# Side-chain chemistry at an antibody interface with RlpA

A surface that mixes basic side chains, aromatic rings and glycine-rich loops asks a binder to cover nonpolar area without stranding charges or backbone groups away from water. Such a site on the bacterial endolytic peptidoglycan transglycosylase RlpA was the target of an antibody Fv. No experiments were used; all structures and binding effects were computational predictions.

Target sequence: MKNLLITLVTMTATMTTAVSAHANIASWYGGKFHGKRTASGEIFNQHGLTVASNTHKLGSKLKVTNRANGKSVIVRVTDRGGFAKYGRTLDLSKGAFQKIASLGTGAIKVDIEKLH

Starting Fv: VH: QVQLVQSGAEVKKPGSSVKVSCKASGGIISKLVISWVRQAPGQGLEWMGWILALAERANYAQKFQGRVIITADESSNTAYMELNSLKSEDTAVYYCAKDNQDFSSGSDHDDSGYFDIWGQGTMVTVSS VL: DIVLTQTPLSLPVSLGDQASISCRSSQSLLDDDGNINLHWYLQKPGQSPKLLIYKASNRFSGVPDRFSGSGSGTDFTLKISRVEAEDLGVYFCSQDLQTSSLTFGAGTKLELK

Co-folded model of the target and the binder:
Amino acid sequence: MKNLLITLVTMTATMTTAVSAHANIASWYGGKFHGKRTASGEIFNQHGLTVASNTHKLGSKLKVTNRANGKSVIVRVTDRGGFAKYGRTLDLSKGAFQKIASLGTGAIKVDIEKLH
Amino acid sequence: QVQLVQSGAEVKKPGSSVKVSCKASGGIISKLVISWVRQAPGQGLEWMGWILALAERANYAQKFQGRVIITADESSNTAYMELNSLKSEDTAVYYCAKDNQDFSSGSDHDDSGYFDIWGQGTMVTVSS
Amino acid sequence: DIVLTQTPLSLPVSLGDQASISCRSSQSLLDDDGNINLHWYLQKPGQSPKLLIYKASNRFSGVPDRFSGSGSGTDFTLKISRVEAEDLGVYFCSQDLQTSSLTFGAGTKLELK
Repeated sequence: MKNLLITLVTMTATMTTAVSAHANIASWYGGKFHGKRTASGEIFNQHGLTVASNTHKLGSKLKVTNRANGKSVIVRVTDRGGFAKYGRTLDLSKGAFQKIASLGTGAIKVDIEKLH
Repeated sequence: QVQLVQSGAEVKKPGSSVKVSCKASGGIISKLVISWVRQAPGQGLEWMGWILALAERANYAQKFQGRVIITADESSNTAYMELNSLKSEDTAVYYCAKDNQDFSSGSDHDDSGYFDIWGQGTMVTVSS
Repeated sequence: DIVLTQTPLSLPVSLGDQASISCRSSQSLLDDDGNINLHWYLQKPGQSPKLLIYKASNRFSGVPDRFSGSGSGTDFTLKISRVEAEDLGVYFCSQDLQTSSLTFGAGTKLELK
């Protein structure tokens, strides 16, 4: 059960914007995962519009908005991944991530809207 | 390659506080998971906590909850560990260490938990 | 907390010997993703620890192939096929099954007879 164990982080570079102790973080994956079977059973296409999530139901659709530039992408949850430990919320396919950020940026802060 | 360089040795009195710095180069501190690990003289390693500043998240070992504060300053590319209410038992070398994960690149779906880069260590001596 | 028990605490060797170090966990380190959350470090005198083996059996970059890790669940072994002088120091196992509760073994000192 995730709960009040959220540890407050004091950041001198930010105002009191941390109403929640956790920001939603999206990264991307591709390369060696391309052509591998996902948790949904479908074959991963790194150029598609898909996402790995450990909390959203497989098959659901999410609107993911990059907080830095306001760009959005709609993705289908097809996969799970080993990213539960440190607060990474989503792992977007390479193609989906490229719709909203440069790959070289790496992980970004996002807003997540569940559509279905 | 990421490097971690720590502040110099400190001598402290019981009841005081210490703040150790860990400056990163070759990487962006806010996109790294930085842990703090200490080692009392002649003894083993003891994990204290970690920070991922990008996610605005830190976590502390239960033993240190309420006494340790781990922070990061992106403008100086530096992480900090502050330990309050010092006791003689807090005499140790304090290390910062980077988790293998780097949030400035693509994911390998490895949620790490092992430390590939360590700072040189900072000796903190607590004596009256 | 997950307790890691290392044996032996001191391991005297001659150069060229095979060495074997055990780490036993109080509970299984296998997670739901199939990862084995057990890692090995070497700390040479006066130095920071250095990663050797991650996830039980994977050699970290630059680690010689004379080092190997094995094990499952609760019982883990680090082996050195032929000990060299640069291998002397203290070996620690660690676990990260939960990121709120990382722990280390007490260490095994590999030293010359």

Binder residues carry HC (heavy chain) or LC (light chain), and unprefixed residues belong to RlpA. Numbering is sequential along each chain. Each variant was compared with its parent, the best design at that point.

## 1. HC W50F and LC D96G

HC Trp50 lay against Tyr86, while LC Asp96 held Lys85 through a salt bridge and a backbone hydrogen bond. The substitutions were predicted to be neutral, and the parent was kept. HC Phe50 still met Tyr86, and LC Gly96 preserved the backbone bond, suggesting that the lost salt bridge contributed little.

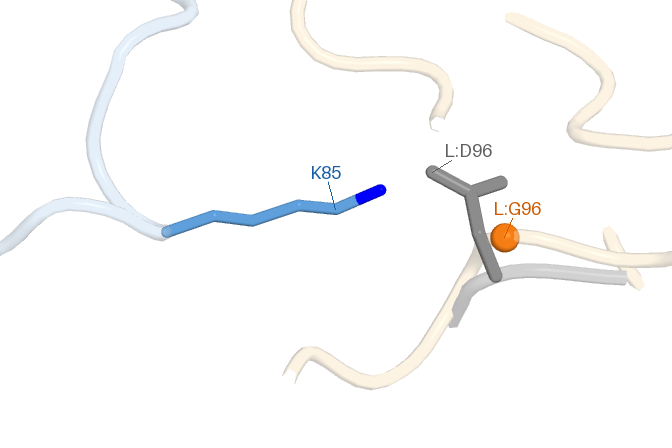
LC D96G beside Lys85, with the old side chain gray, the new residue orange and the target blue. Here and below, any dashes link polar atoms that lie close in one sampled model; the description keeps to bonds found in a majority of the models.

## 2. HC A58T and HC Q101D

HC Ala58 had no persistent target contact, and HC Gln101 hydrogen-bonded to Arg88. Predicted binding was stronger, and both substitutions were carried forward. HC Asp101 formed a salt bridge with Arg88 and touched Tyr86, whereas HC Thr58 remained unengaged. Charge pairing was the likelier cause, although this variant did not isolate it.

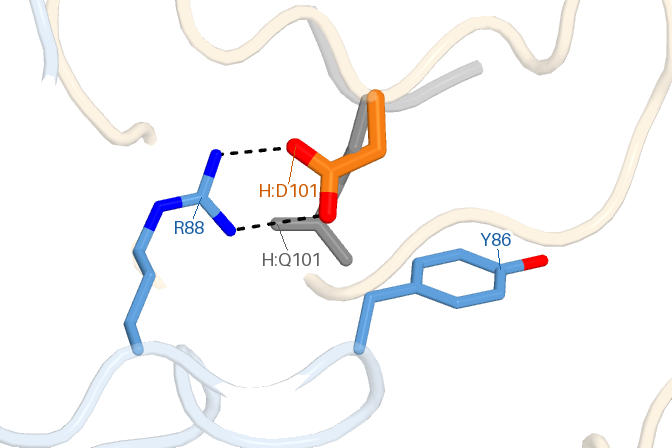
HC Q101D with Tyr86 and Arg88.

## 3. HC F103L and HC G106Y

HC Phe103 rested among Ile25, Tyr86, Arg88 and Ala107; HC Gly106 grazed Trp28. This variant was expected to be a far weaker binder and was discarded. HC Leu103 kept its backbone bond to Ala107 but lost Ile25 and Tyr86, while HC Tyr106 leaned on Trp28. Lost aromatic coverage, the bulk of tyrosine, or both may have been responsible.

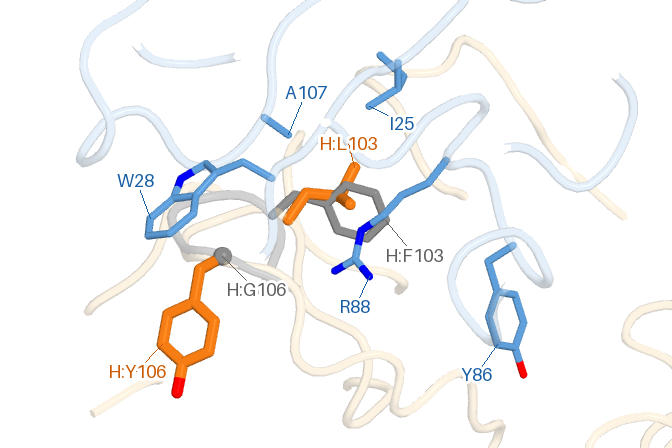
HC F103L and HC G106Y with Ile25, Trp28, Tyr86, Arg88 and Ala107.

## 4. HC G113R and LC D33G

HC Gly113 and LC Asp33 made only marginal contact with Tyr86 and Gly82, respectively. The predicted effect was negative, so the parent stood. HC Arg113 lay against Tyr86 and hydrogen-bonded to it, but LC Thr99 lost that ring and LC Gly33 made no lasting contact. Added positive charge near Lys85 and Arg88 may have outweighed the new bond.

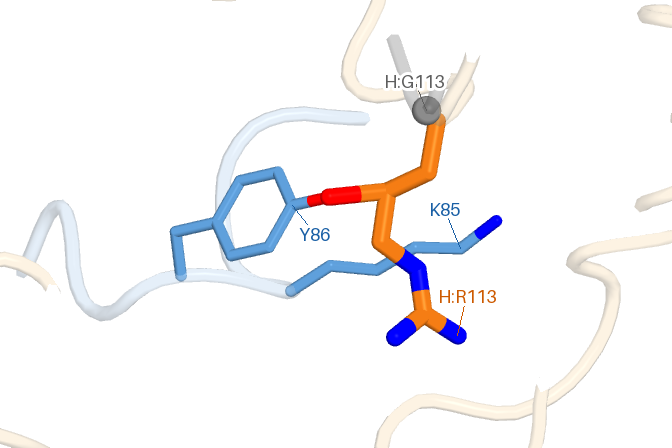
HC G113R with Lys85 and Tyr86.

## 5. LC N37I and LC D96E

In the parent, LC Asn37 brushed Lys85, with which LC Asp96 formed its salt bridge. Predicted binding was essentially unchanged, and neither substitution was retained. LC Ile37 was disengaged, while LC Glu96 kept the backbone bond and traded the salt bridge for a hydrogen bond to Tyr86. This ion pair again appeared dispensable.

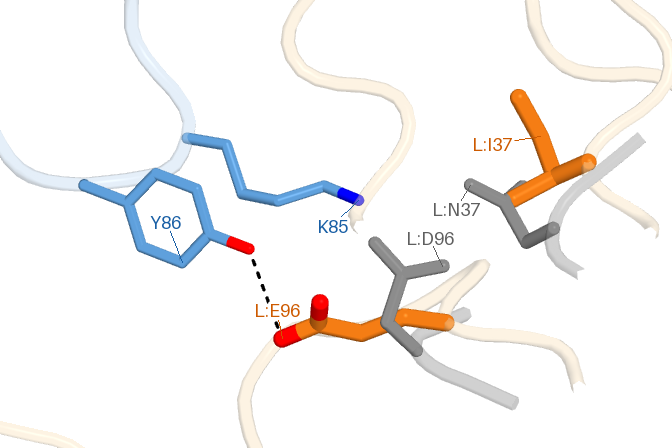
LC D96E and LC N37I with Lys85 and Tyr86.

## 6. HC D101E and HC D111L

HC Asp101 engaged Tyr86 and Arg88. HC Asp111 lay along Gly82, Phe83 and Lys85, hydrogen-bonding to that loop's backbone. The variant was predicted to bind more weakly and was set aside. HC Glu101 maintained the salt bridge but left Tyr86, and HC Leu111 had no stable contact. Leucine's side chain cannot accept hydrogen bonds, which plausibly explained part of the decline.

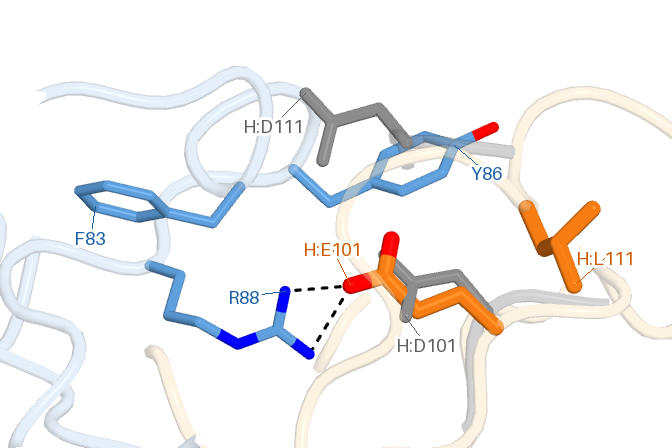
HC D111L and HC D101E with Phe83, Tyr86 and Arg88, the parent superimposed on the new pose.

## 7. HC D101Y and HC S104T

HC Asp101 was paired with Arg88, while HC Ser104 skimmed Gly104, Thr105 and Gly106. The substitutions were predicted to be strongly deleterious and were dropped. HC Tyr101 touched Tyr86 and hydrogen-bonded to Arg88, HC Thr104 stayed peripheral, and several neighbouring contacts disappeared. A bulky neutral ring probably made a poor replacement for the compact carboxylate.

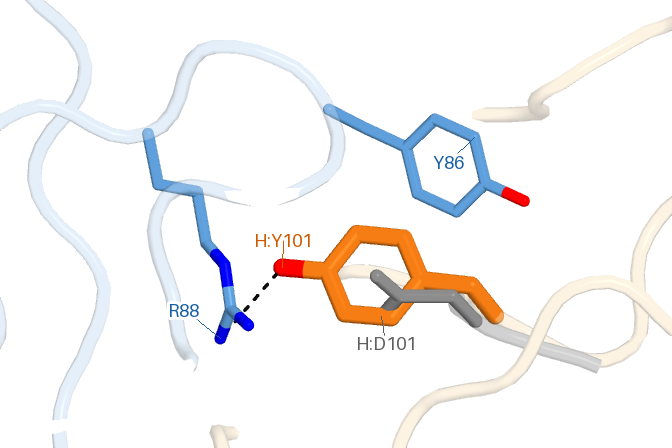
HC D101Y with Tyr86 and Arg88.

## 8. HC S107G

HC Ser107 hydrogen-bonded to Asp91, touched Arg88 and paired its backbone with that of Trp28. Predicted binding was weaker with glycine, and serine was kept. Of these contacts only the backbone bond survived, and HC His109 exchanged Tyr29, Phe33 and Asp91 for Arg88. The hydroxyl thus seemed both to engage Asp91 and to help position the histidine.

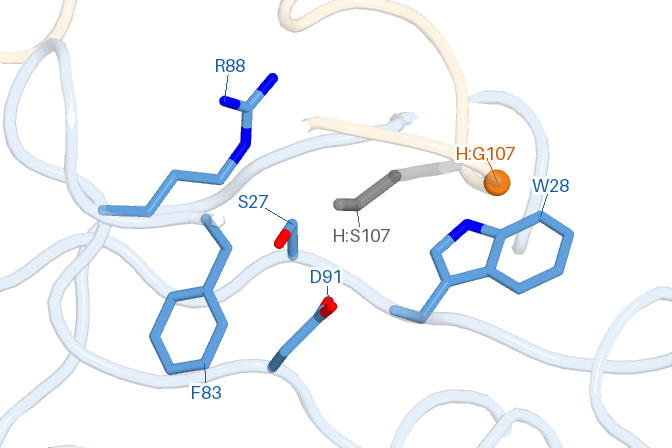
HC S107G with Ser27, Trp28, Phe83, Arg88 and Asp91.

## 9. HC L54W

HC Leu54, in CDR-H2, contacted Ile25 and Ala107. Tryptophan was predicted to be beneficial, and this variant became the parent. HC Trp54 retained those partners, reached the strand residues Ile108 and Lys109, and hydrogen-bonded through its backbone to Lys109. Broader coverage by the indole apparently outweighed the loss of the salt bridge between HC Glu56 and Lys109.

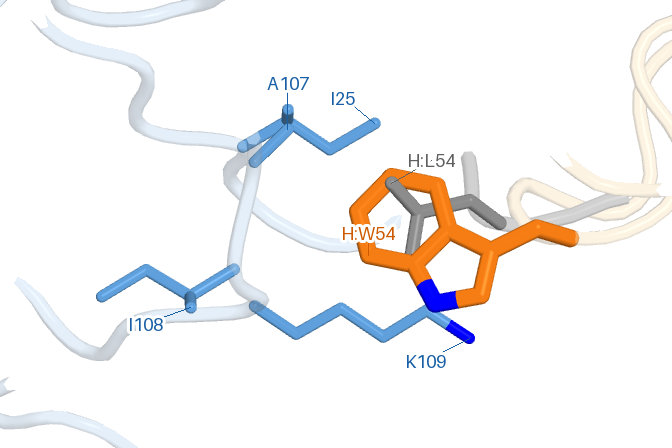
HC L54W with Ile25, Ala107, Ile108 and Lys109.

## 10. HC W54L and HC H109S

HC Trp54 covered Ile25 and Ala107 through Lys109. HC His109 nestled among Tyr29, Phe33, Gly81, Phe83 and Asp91, with hydrogen bonds to the Arg80 and Gly82 backbones. The variant was predicted to bind far more weakly and was rejected. HC Leu54 lost Ile108 and the backbone bond, and HC Ser109 held no steady contact. Vacating the aromatic cluster probably compounded the cost of reversing the previous gain.

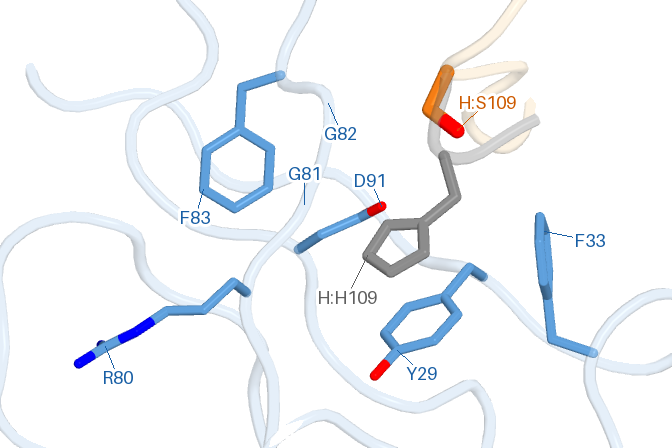
HC H109S with Tyr29, Phe33, Arg80 through Phe83, and Asp91.

## 11. HC H109G and LC T99D

HC His109 occupied the aromatic cluster, while LC Thr99 touched Lys85 and Tyr86 and bonded to the Lys85 backbone. A weaker binder was expected, leaving the parent in place. HC Gly109 scarcely reached Tyr29 and Phe33; LC Asp99 kept its neighbours but bonded to the Tyr86 backbone instead. Removal of the imidazole was the more plausible cause.

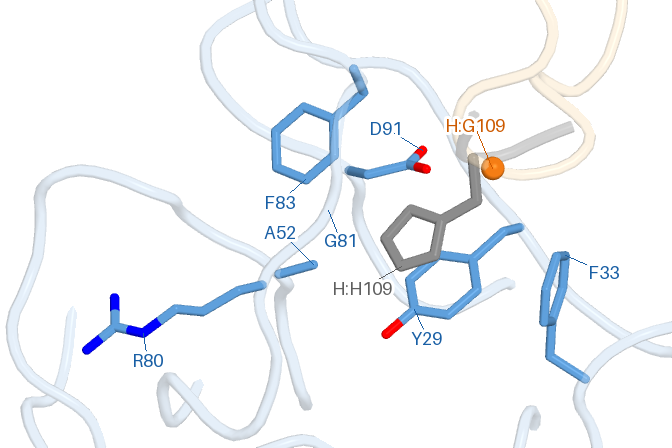
HC H109G with Tyr29, Phe33, Phe83, Asp91 and nearby target residues.

## 12. HC D101L

HC Asp101, the partner of Tyr86 and Arg88, was here replaced alone. The predicted effect was strongly negative, and aspartate was retained. HC Leu101 still touched Tyr86 but could not form the salt bridge. Since leucine is broadly similar in shape, this pointed to the carboxylate as the important feature; new hydrogen bonds elsewhere did not compensate.

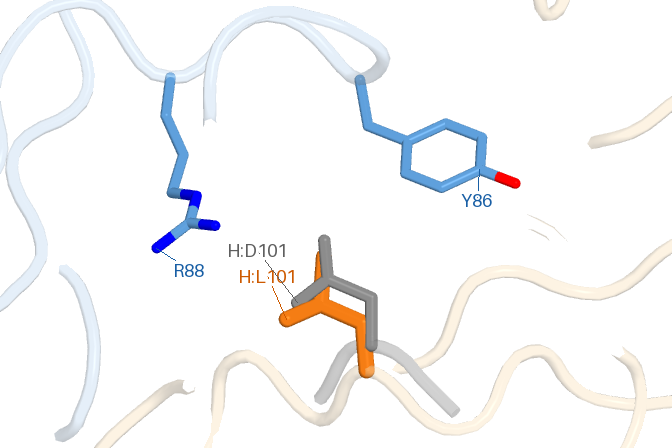
HC D101L with Tyr86 and Arg88.

## 13. HC D101T and HC F103N

HC Asp101 and HC Phe103 both contacted Tyr86 and Arg88, the latter also reaching Ile25 and Ala107. Predicted binding was much weaker, and the parent remained. HC Thr101 kept only Tyr86, while HC Asn103 touched Ala107 and shifted its backbone bond to Gly106. The missing charge and the missing ring probably both contributed.

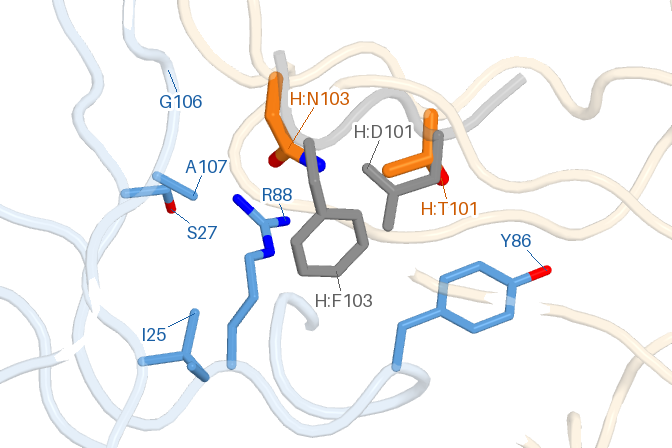
HC F103N and HC D101T with Ile25, Ser27, Tyr86, Arg88, Gly106 and Ala107.

## 14. HC S105V and HC G106A

HC Ser105 and HC Gly106 lightly touched Trp28, and the serine also grazed the target's Gly106. The variant was predicted to bind more tightly and became the parent. HC Ala106 settled against Trp28, whereas HC Val105 remained marginal. The added methyl contact or a less flexible loop could have helped, but the substitutions were not tested separately.

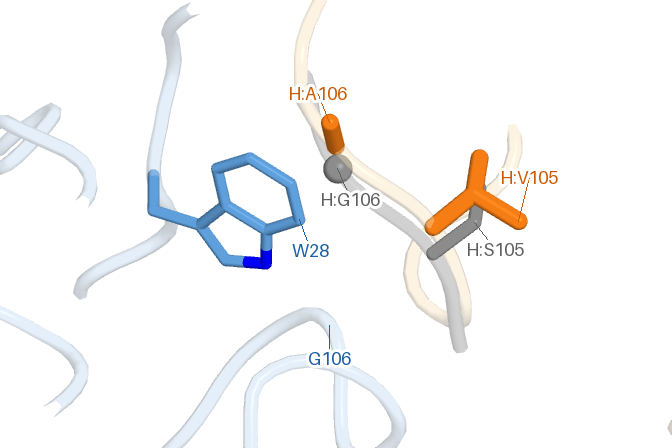
HC G106A and HC S105V with the target's Trp28 and Gly106.

## 15. HC F103M and HC S112K

HC Phe103 spanned Ile25, Tyr86, Arg88 and Ala107, while HC Ser112 sat at the fringe of Lys85 and Tyr86. The pair was predicted to be deleterious and was not adopted. HC Met103 lost only Ile25, and HC Lys112 remained peripheral. Reduced nonpolar coverage or repulsion near Lys85 could have accounted for the result.

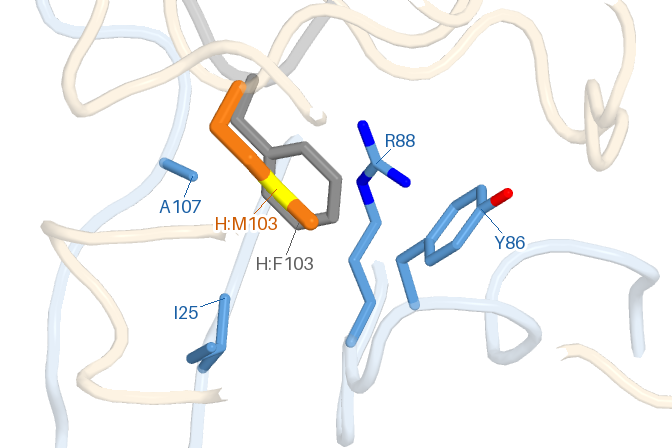
HC F103M with Ile25, Tyr86, Arg88 and Ala107.

## The resulting design and the preferences of the site

The best design was variant 14, which carried HC L54W, A58T, Q101D, S105V and G106A. It had a confidently modelled interface and was predicted to bind far more tightly than the starting Fv.

Final Fv: VH: QVQLVQSGAEVKKPGSSVKVSCKASGGIISKLVISWVRQAPGQGLEWMGWILAWAERTNYAQKFQGRVIITADESSNTAYMELNSLKSEDTAVYYCAKDNDDFSVASDHDDSGYFDIWGQGTMVTVSS VL: DIVLTQTPLSLPVSLGDQASISCRSSQSLLDDDGNINLHWYLQKPGQSPKLLIYKASNRFSGVPDRFSGSGSGTDFTLKISRVEAEDLGVYFCSQDLQTSSLTFGAGTKLELK

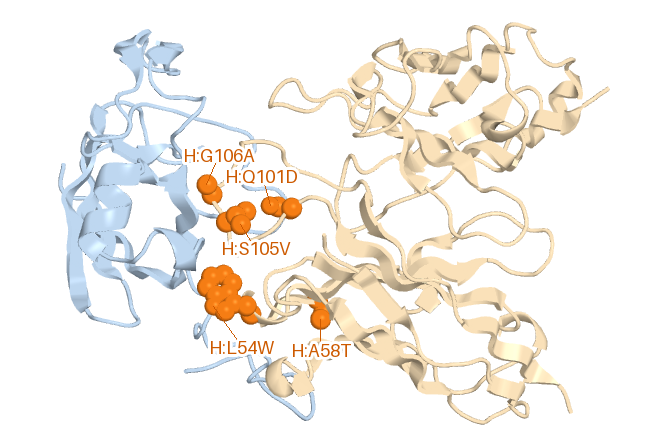
The final complex, with RlpA pale blue, the Fv pale orange and side chains that differ from the start as orange spheres.

The predictions favored an interface carried mainly by CDR-H3. Its clearest preference was a carboxylate at HC position 101, where aspartate paired with Arg88. They also favored rings over the nonpolar patches: HC Trp54 across Ile25 and Ala107 through Lys109, HC Phe103 between Ile25 and Tyr86, and HC His109 among Tyr29, Phe33 and Phe83. Small polar side chains suited the hydrogen-bonding positions, with HC Ser107 at Asp91 and HC Asp111 along the backbone from Gly82 to Lys85. Beside Trp28, HC Ala106 was favored in combination with HC Val105. The evidence for HC positions 103, 105, 106, 109 and 111 came only from paired substitutions and was correspondingly less certain.

The predictions disfavored neutral residues at HC position 101, removal of these rings or polar anchors and, more tentatively, a bulky side chain at HC position 106 or added positive charge near Lys85. By contrast, they tolerated phenylalanine at HC position 50 and loss of the LC Asp96 salt bridge.